The target is a DUF3224 domain-containing protein.

Target sequence: MTTQINALFEIASWDETPFEDGDSEGDEETKLTEALVKKRYSGDIDATSTTKWLMAYAPDKSATYVGVEHVTGIVGGRRGGLVLMHDGKFTDGVATAVIRVVSGTGELAGATGSGTFRADPAGSVVLDLDG

Starting binder: MDLFDLVIKMLRENGLDELADYFEEAKKNGMSEDELKKEFERRLEEYGENGILSEEEVRRVRSQFLYLAKMFGNQ

Predicted structure:
């Protein structure tokens, strides 16, 4: 059974640090970071999460990122943990990502599925959960 | 369009026109981006403490500001 989950999120904190030591040693145009982002969900998700993204910025300030997110709380009425994988981009002030469900715990054990993430700067997620 | 042009737009979209007007004027008067960021945090906190914004509204506006500052702000 597939359940569509629609949620809004608020960014509670965003800590971003260089991916590499030093000043990129002669390649000042390349910017790679690690972002630690904490979020609060509402809507069909009543939970908080911690996300770690690896960010690859282009010189025009757009970005590509990948990462994982650990959601803890209630998702579609089920209490537990959910691990999501993000593959996304930031272009013209809009972040979009494809989401894949990696694993679940508690009442979310055995959950699979996919979804989408968007921020502009209002944040939203749509998940299609199986199981 | 720089960070605070986007922040001002965001404030208006959230119905916070008086605050948007304040930042529009502060920007015209030469307040630096770093000063504007500090002033934004201070005034948002005041609005929450004074009850002009609910706790939820503060979280929403702060979230949108954090996003914009990270994506469009100076390093």
């Amino acid at each position: 059974m597939t359940t569509q989950i629609n949620a809004l999120f608020e960014i509670a904190s965003w800590d971003e640090t260089p991916f590499e030591d030093g000043d990129s040693e002669g390649d000042e145009e390349t910017k790679l970071t690690e972002a630690l982002v904490k979020k609060r969900y509402s809507g069909d998700i009543d939970a908080t999460s911690t996300t770690k993204w690896l960010m690859a910025y282009a010189p025009d300030k757009s970005a590509t990122y990948v990462g994982v997110e650990h959601v803890t709380g209630i998702v579609g009425g089920r209490r537990g943990g959910l691990v999501l994988m993000h593959d996304g981009k930031f272009t013209d002030g809009v972040a979009t990502a494809v989401i894949r469900v990696v694993s679940g715990t508690g009442e979310l054990a055995g959950a699979t599925g996919s979804g989408t993430f968007r921020a502009d700067p209002a944040g939203s997620v749509v998940l299609d959960l199986d199981g | 369009m720089d960070l605070f042009d986007l922040v001002i737009k965001m404030l208006r979209e959230n119905g916070l026109d008086e605050l948007a007007d304040y930042f529009e004027e502060a920007k015209k008067n030469g307040m630096s981006e770093d000063e504007l960021k500090k002033e934004f945090e201070r005034r948002l906190e005041e609005y929450g403490e004074n009850g002009i914004l609910s706790e939820e509204e503060v979280r929403r506006v702060r979230s949108q500001f954090l996003y914009l500052a990270k994506m469009f702000g100076n390093q």

However plausible they seem, all structures and binding effects described here are computed, not measured.

## Variant 1: M71F

Q: Met71, in the binder's fourth helix, rests against target Trp14 and Phe90. What does M71F do?

A: The variant ranks worse than the starting design, so Met71 stays. Phenylalanine meets the same target rings, leaving the drop unexplained by contacts. A flexible chain may fit them better than a rigid ring.

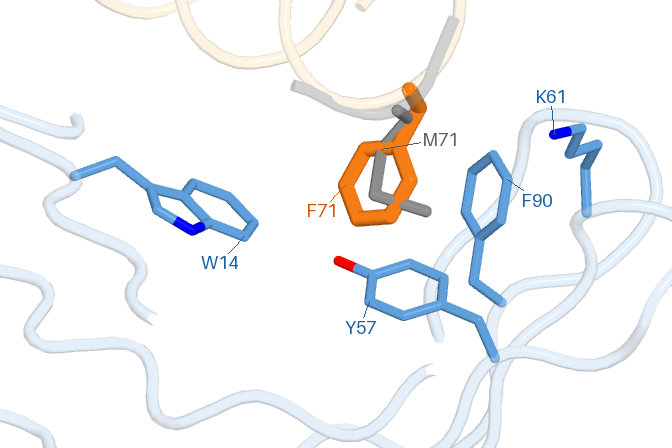
M71F is shown near target Trp14 and Phe90, with the old side chain gray, the new one orange and target residues blue. In every panel, a dashed line is a polar contact in that particular model; the discussion ignores those that don't recur across predictions.

## Variant 2: K70H

Q: Binder Lys70 lies against target Trp14 and hydrogen-bonds to its backbone. How does K70H fare?

A: Predicted binding is stronger, making this the best design so far. Histidine keeps those contacts and adds hydrogen bonds to target Trp14 and Glu16, probably because its ring suits both aromatic and acidic neighbors. Among other shifts, binder Arg62 gains a hydrogen bond to the target's Ala12 backbone, and binder Asn74 gains one to Glu16.

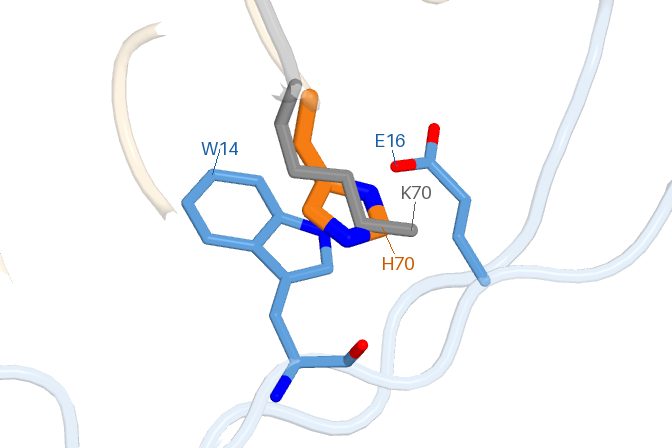
K70H appears with target Trp14 and Glu16.

## Variant 3: S63L

Q: Binder Ser63 sits against Glu10 and Ile11 in a target strand, hydrogen-bonding to the Ile11 backbone. What follows from S63L?

A: It ranks far worse than the best design so far. The binder cannot be placed reliably on the target. Leucine lacks the hydroxyl and is probably too bulky for so close an approach.

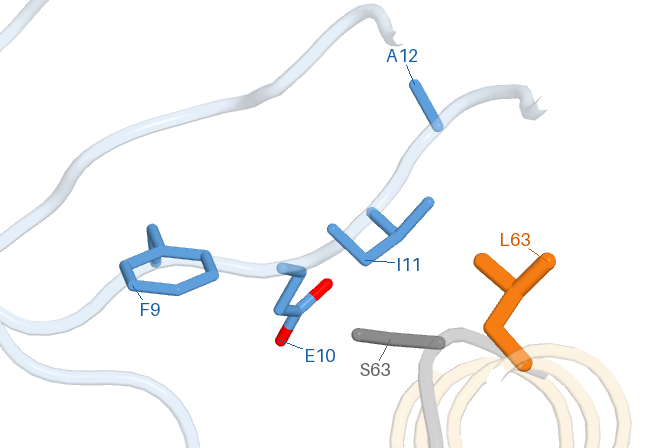
S63L is drawn beside target Glu10 and Ile11.

## Variant 4: L66A

Q: Binder Leu66 makes a hydrophobic contact with target Ile11. What happens when L66A shortens it?

A: The mutation is predicted to impair binding. Alanine has no lasting target contact, and the hydrogen bonds from binder Arg62 to target Ala12 and binder His70 to target Glu16 disappear. Leucine may help seat the helix for those bonds.

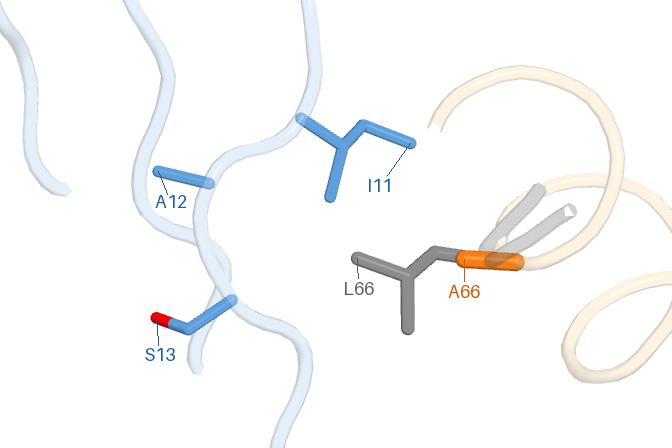
L66A is pictured with target Ile11, Ala12 and Ser13.

## Variant 5: Y67A

Q: Binder Tyr67 nestles among target Phe90, Ala95, Ala119 and Pro121, hydrogen-bonding to the backbone at Gly93, Ala95 and Ala119. How does Y67A compare?

A: It is inferior by the score. Alanine only grazes target Ile11, Trp14 and Pro121. Binder Met71 picks up target Trp53 and Ala95, but apparently cannot make up for the emptied hydrophobic pocket.

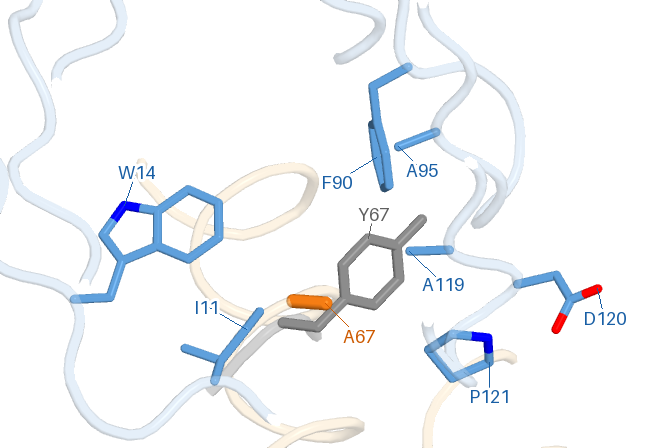
Y67A is shown among target Trp14, Phe90, Ala95, Ala119 and Pro121.

## Variant 6: L66F

Q: L66F puts an aromatic ring in place of the binder leucine that touches target Ile11. What is the effect?

A: Predicted binding is much weaker. Phenylalanine still reaches Ile11, yet the same hydrogen bonds are lost as with L66A. This suggests that shape matters here as well as hydrophobicity.

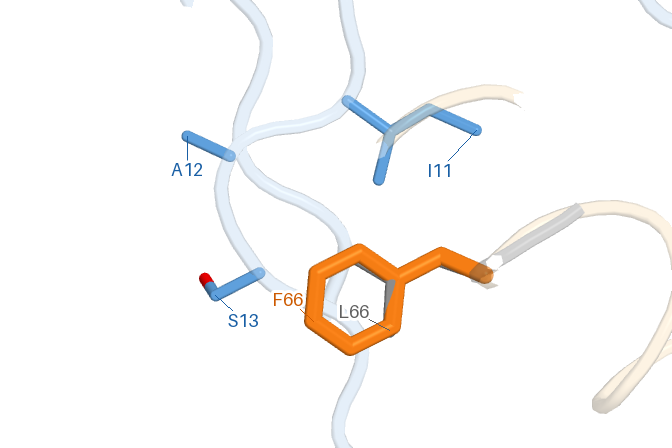
L66F appears beside target Ile11, Ala12 and Ser13.

## Variant 7: L66S

Q: What if L66S swaps binder Leu66, next to target Ile11, for a small polar residue?

A: The variant ranks far worse. Serine merely brushes target Ile11 and Trp14. Despite some new packing elsewhere, binder Arg62, Tyr67 and His70 lose hydrogen bonds to the target backbone at Ala12, Gly93 and Trp14, respectively. Without leucine's support, the helix probably shifts.

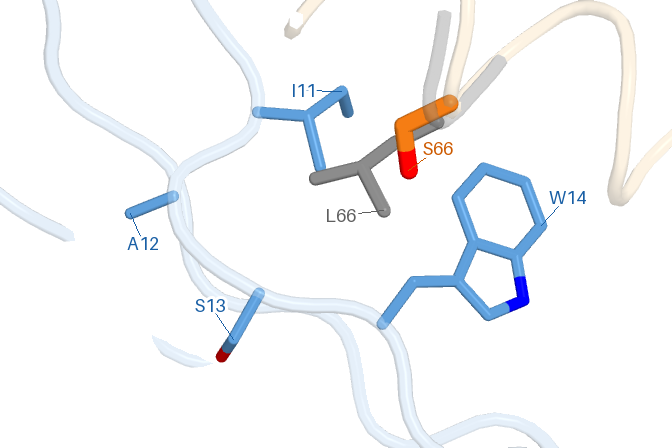
L66S is drawn with target Ile11, Ala12, Ser13 and Trp14.

## Variant 8: L66Y

Q: With L66Y, tyrosine replaces the binder leucine resting on target Ile11. Where does this variant rank?

A: It ranks worse, and Leu66 remains. Tyrosine contacts target Ile11 and Ala12, but binder Arg62 loses its bond to the Ala12 backbone, as with the other replacements here. Binder His70 keeps its bonds, perhaps explaining why tyrosine costs less than phenylalanine.

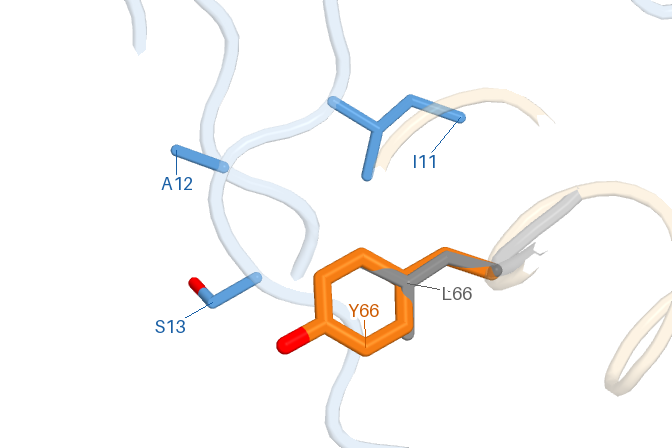
L66Y is shown next to target Ile11, Ala12 and Ser13.

## Variant 9: R60Y

Q: Binder Arg60 has only glancing contact with target Glu10. What comes of R60Y?

A: Predicted binding is weaker. Tyrosine skims target Glu10 and Ala122, so the contacts explain little. Placing a large, fairly hydrophobic ring near an acidic residue, with no new bond in return, may be unfavorable.

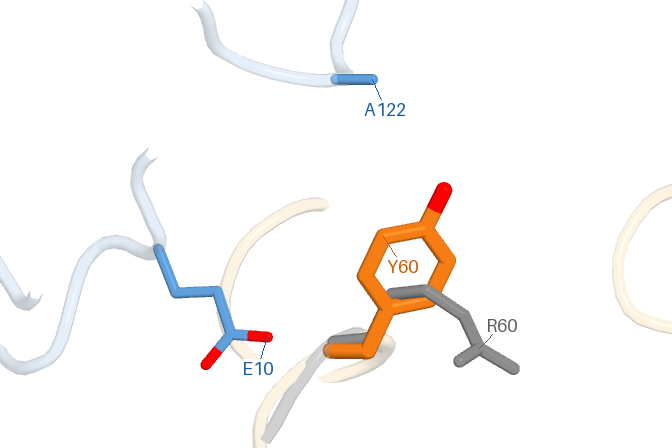
R60Y is pictured with target Glu10 and Ala122.

## Variant 10: S63R

Q: Binder Ser63 touches target Glu10 and Ile11 and bonds to the latter's backbone. S63R brings a positive charge near that glutamate. How does it do?

A: The mutation is predicted to impair binding severely, and no trustworthy bound arrangement emerges. Together with S63L, this suggests that there is room only for a small side chain, whatever the charge attraction.

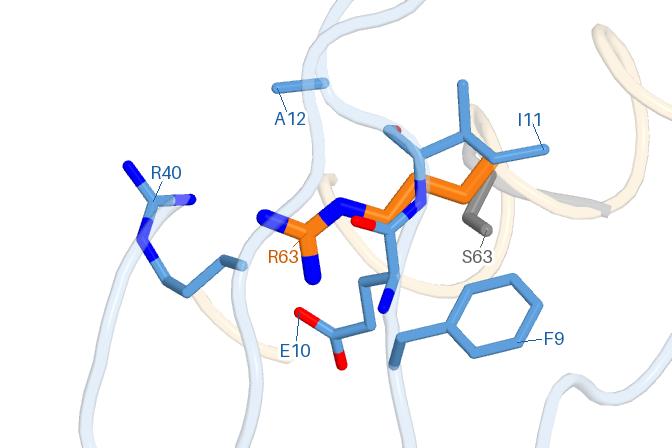
The S63R variant is overlaid on the earlier design's pose, near target Glu10, Ile11 and Arg40.

## Variant 11: Y67F

Q: Y67F keeps the binder ring that lies among target Phe90, Ala95, Ala119 and Pro121, but removes the hydroxyl that bonds to the target backbone. What results?

A: The variant is superior by the score and becomes the best design so far. Phenylalanine retains the packing without the hydrogen bonds. Binder Met10 now touches target Pro121, binder Met71 reaches target Tyr65, and the binder's His70 backbone bonds to target Tyr57. Burying the hydroxyl may cost more than its bonds repay.

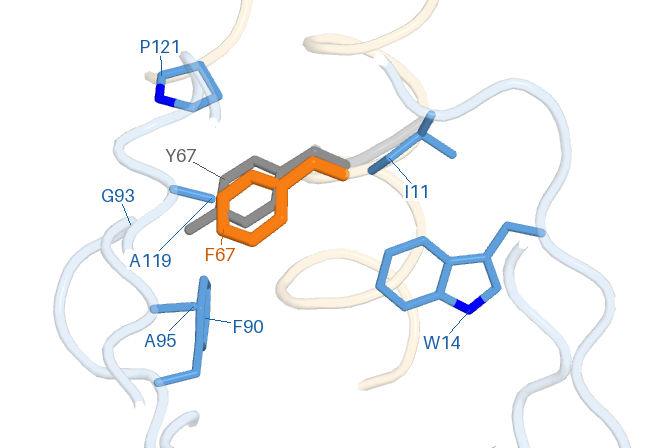
Y67F appears among target Phe90, Gly93, Ala95, Ala119 and Pro121.

## Variant 12: M71Y

Q: Binder Met71 now contacts target Trp14, Met55, Tyr65 and Phe90. What does M71Y change?

A: Predicted binding is far weaker. Tyrosine keeps only Phe90 of those partners and adds target Tyr57, while binder His70 loses hydrogen bonds to target Trp14, Glu16 and Tyr57. As with M71F, a ring seems to fit poorly, here also disturbing its neighbor.

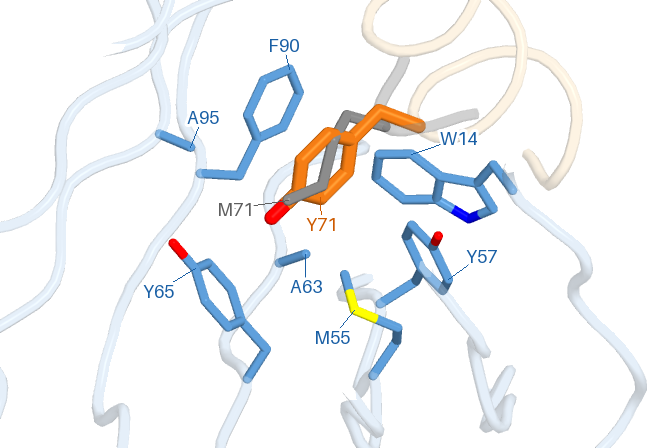
M71Y is drawn with target Trp14, Met55, Tyr57, Tyr65 and Phe90.

## Variant 13: H70F

Q: Binder His70 leans on target Trp14 and hydrogen-bonds to Trp14, Glu16 and, through its own backbone, Tyr57. How does H70F fare?

A: It ranks worse than the best design so far. Phenylalanine lies against target Trp14 and Glu16, but the hydrogen bonds are gone. Histidine's value thus appears to depend on its ring nitrogens.

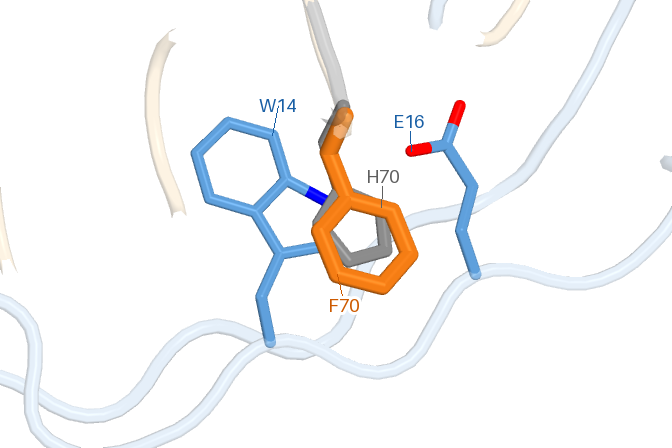
H70F is shown beside target Trp14 and Glu16.

## Variant 14: F72A

Q: Binder Phe72 touches target Phe90. What happens when F72A trims it to a methyl group?

A: The mutation is predicted to improve binding and is carried forward. Alanine still touches Phe90, and the contacts offer no explanation for the gain. Perhaps removing surplus bulk lets the helix settle more comfortably.

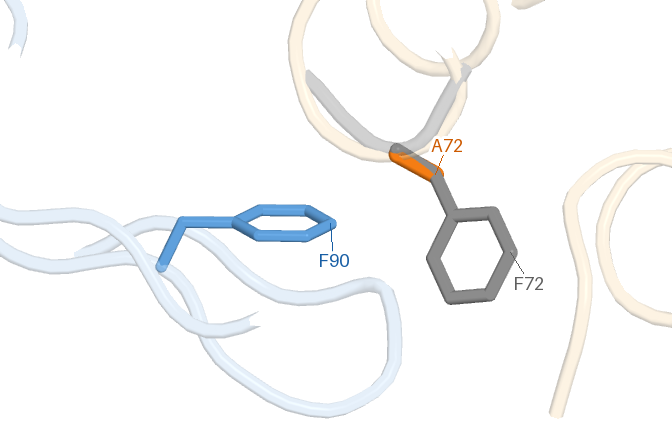
F72A is pictured with target Phe90.

## Variant 15: M71P

Q: In the best design so far, binder Met71 sits among target Trp14, Trp53, Met55, Tyr65 and Phe90. What is the effect of M71P?

A: The variant is far inferior by the score. Proline scarcely reaches target Trp14, and binder Arg62 and His70 lose their hydrogen bonds to target Ala12 and Trp14, respectively. Proline probably both vacates the pocket and distorts the helix, since it lacks a backbone NH.

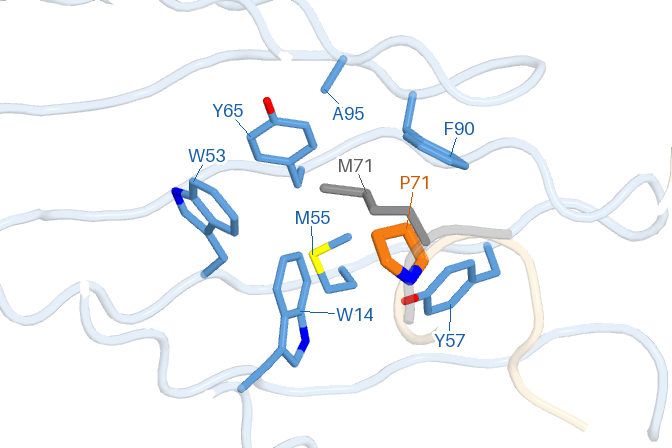
M71P appears among target Trp14, Trp53, Met55, Tyr65 and Phe90.

## Variant 16: R60H

Q: Binder Arg60 still only brushes target Glu10. How does R60H compare?

A: Predicted binding is essentially unchanged, so Arg60 is retained. Histidine forms a hydrogen bond to Glu10, which may just offset the loss of arginine's positive charge.

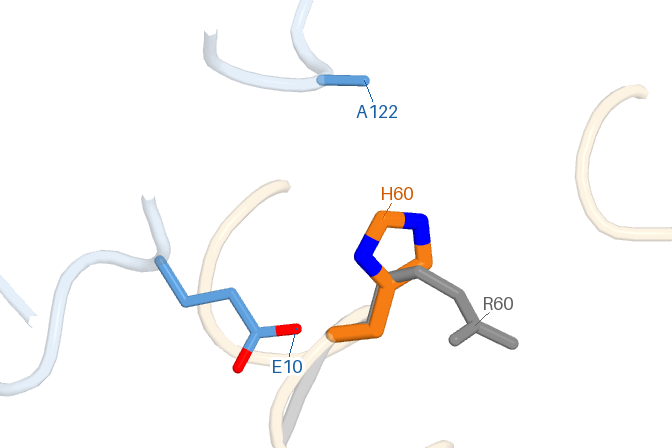
R60H is drawn near target Glu10 and Ala122.

## The final design

The best design overall carries K70H, Y67F and F72A. It ranks far better than the start, and its interface is predicted with confidence.

Final binder: MDLFDLVIKMLRENGLDELADYFEEAKKNGMSEDELKKEFERRLEEYGENGILSEEEVRRVRSQFLFLAHMAGNQ

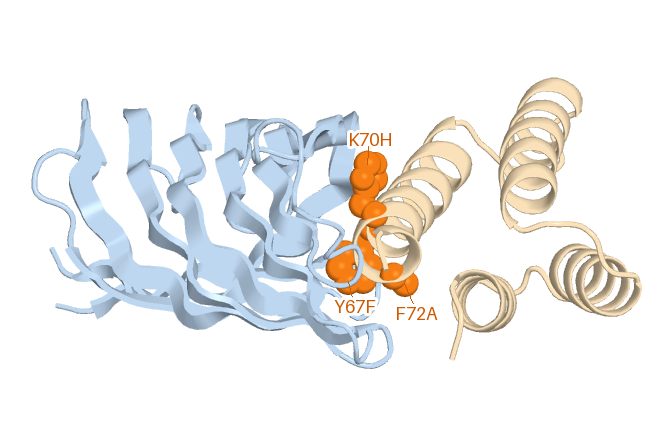
The whole final complex is shown with the target pale blue, the binder pale orange and the side chains that differ from the start as orange spheres.

## What this target wants from a binder

The predictions favor an interface carried by the binder's fourth helix. Its hydrophobic center is Phe67, a plain ring among target Trp14, Phe90, Ala95, Ala119 and Pro121, and Met71, a flexible chain in the neighboring, largely aromatic pocket. Binder position 70 favors histidine, which both packs and hydrogen-bonds near target Trp14 and Glu16. At target Ile11, the preferred binder residues are a small, hydrogen-bonding Ser63 and an aliphatic Leu66. Alanine is preferred to phenylalanine at 72, and position 60 accepts arginine or histidine.

The predictions argue against bulk at binder position 63, small or aromatic residues at 66, loss of the ring at 67, a purely nonpolar ring at 70, aromatics or proline at 71, and tyrosine at 60.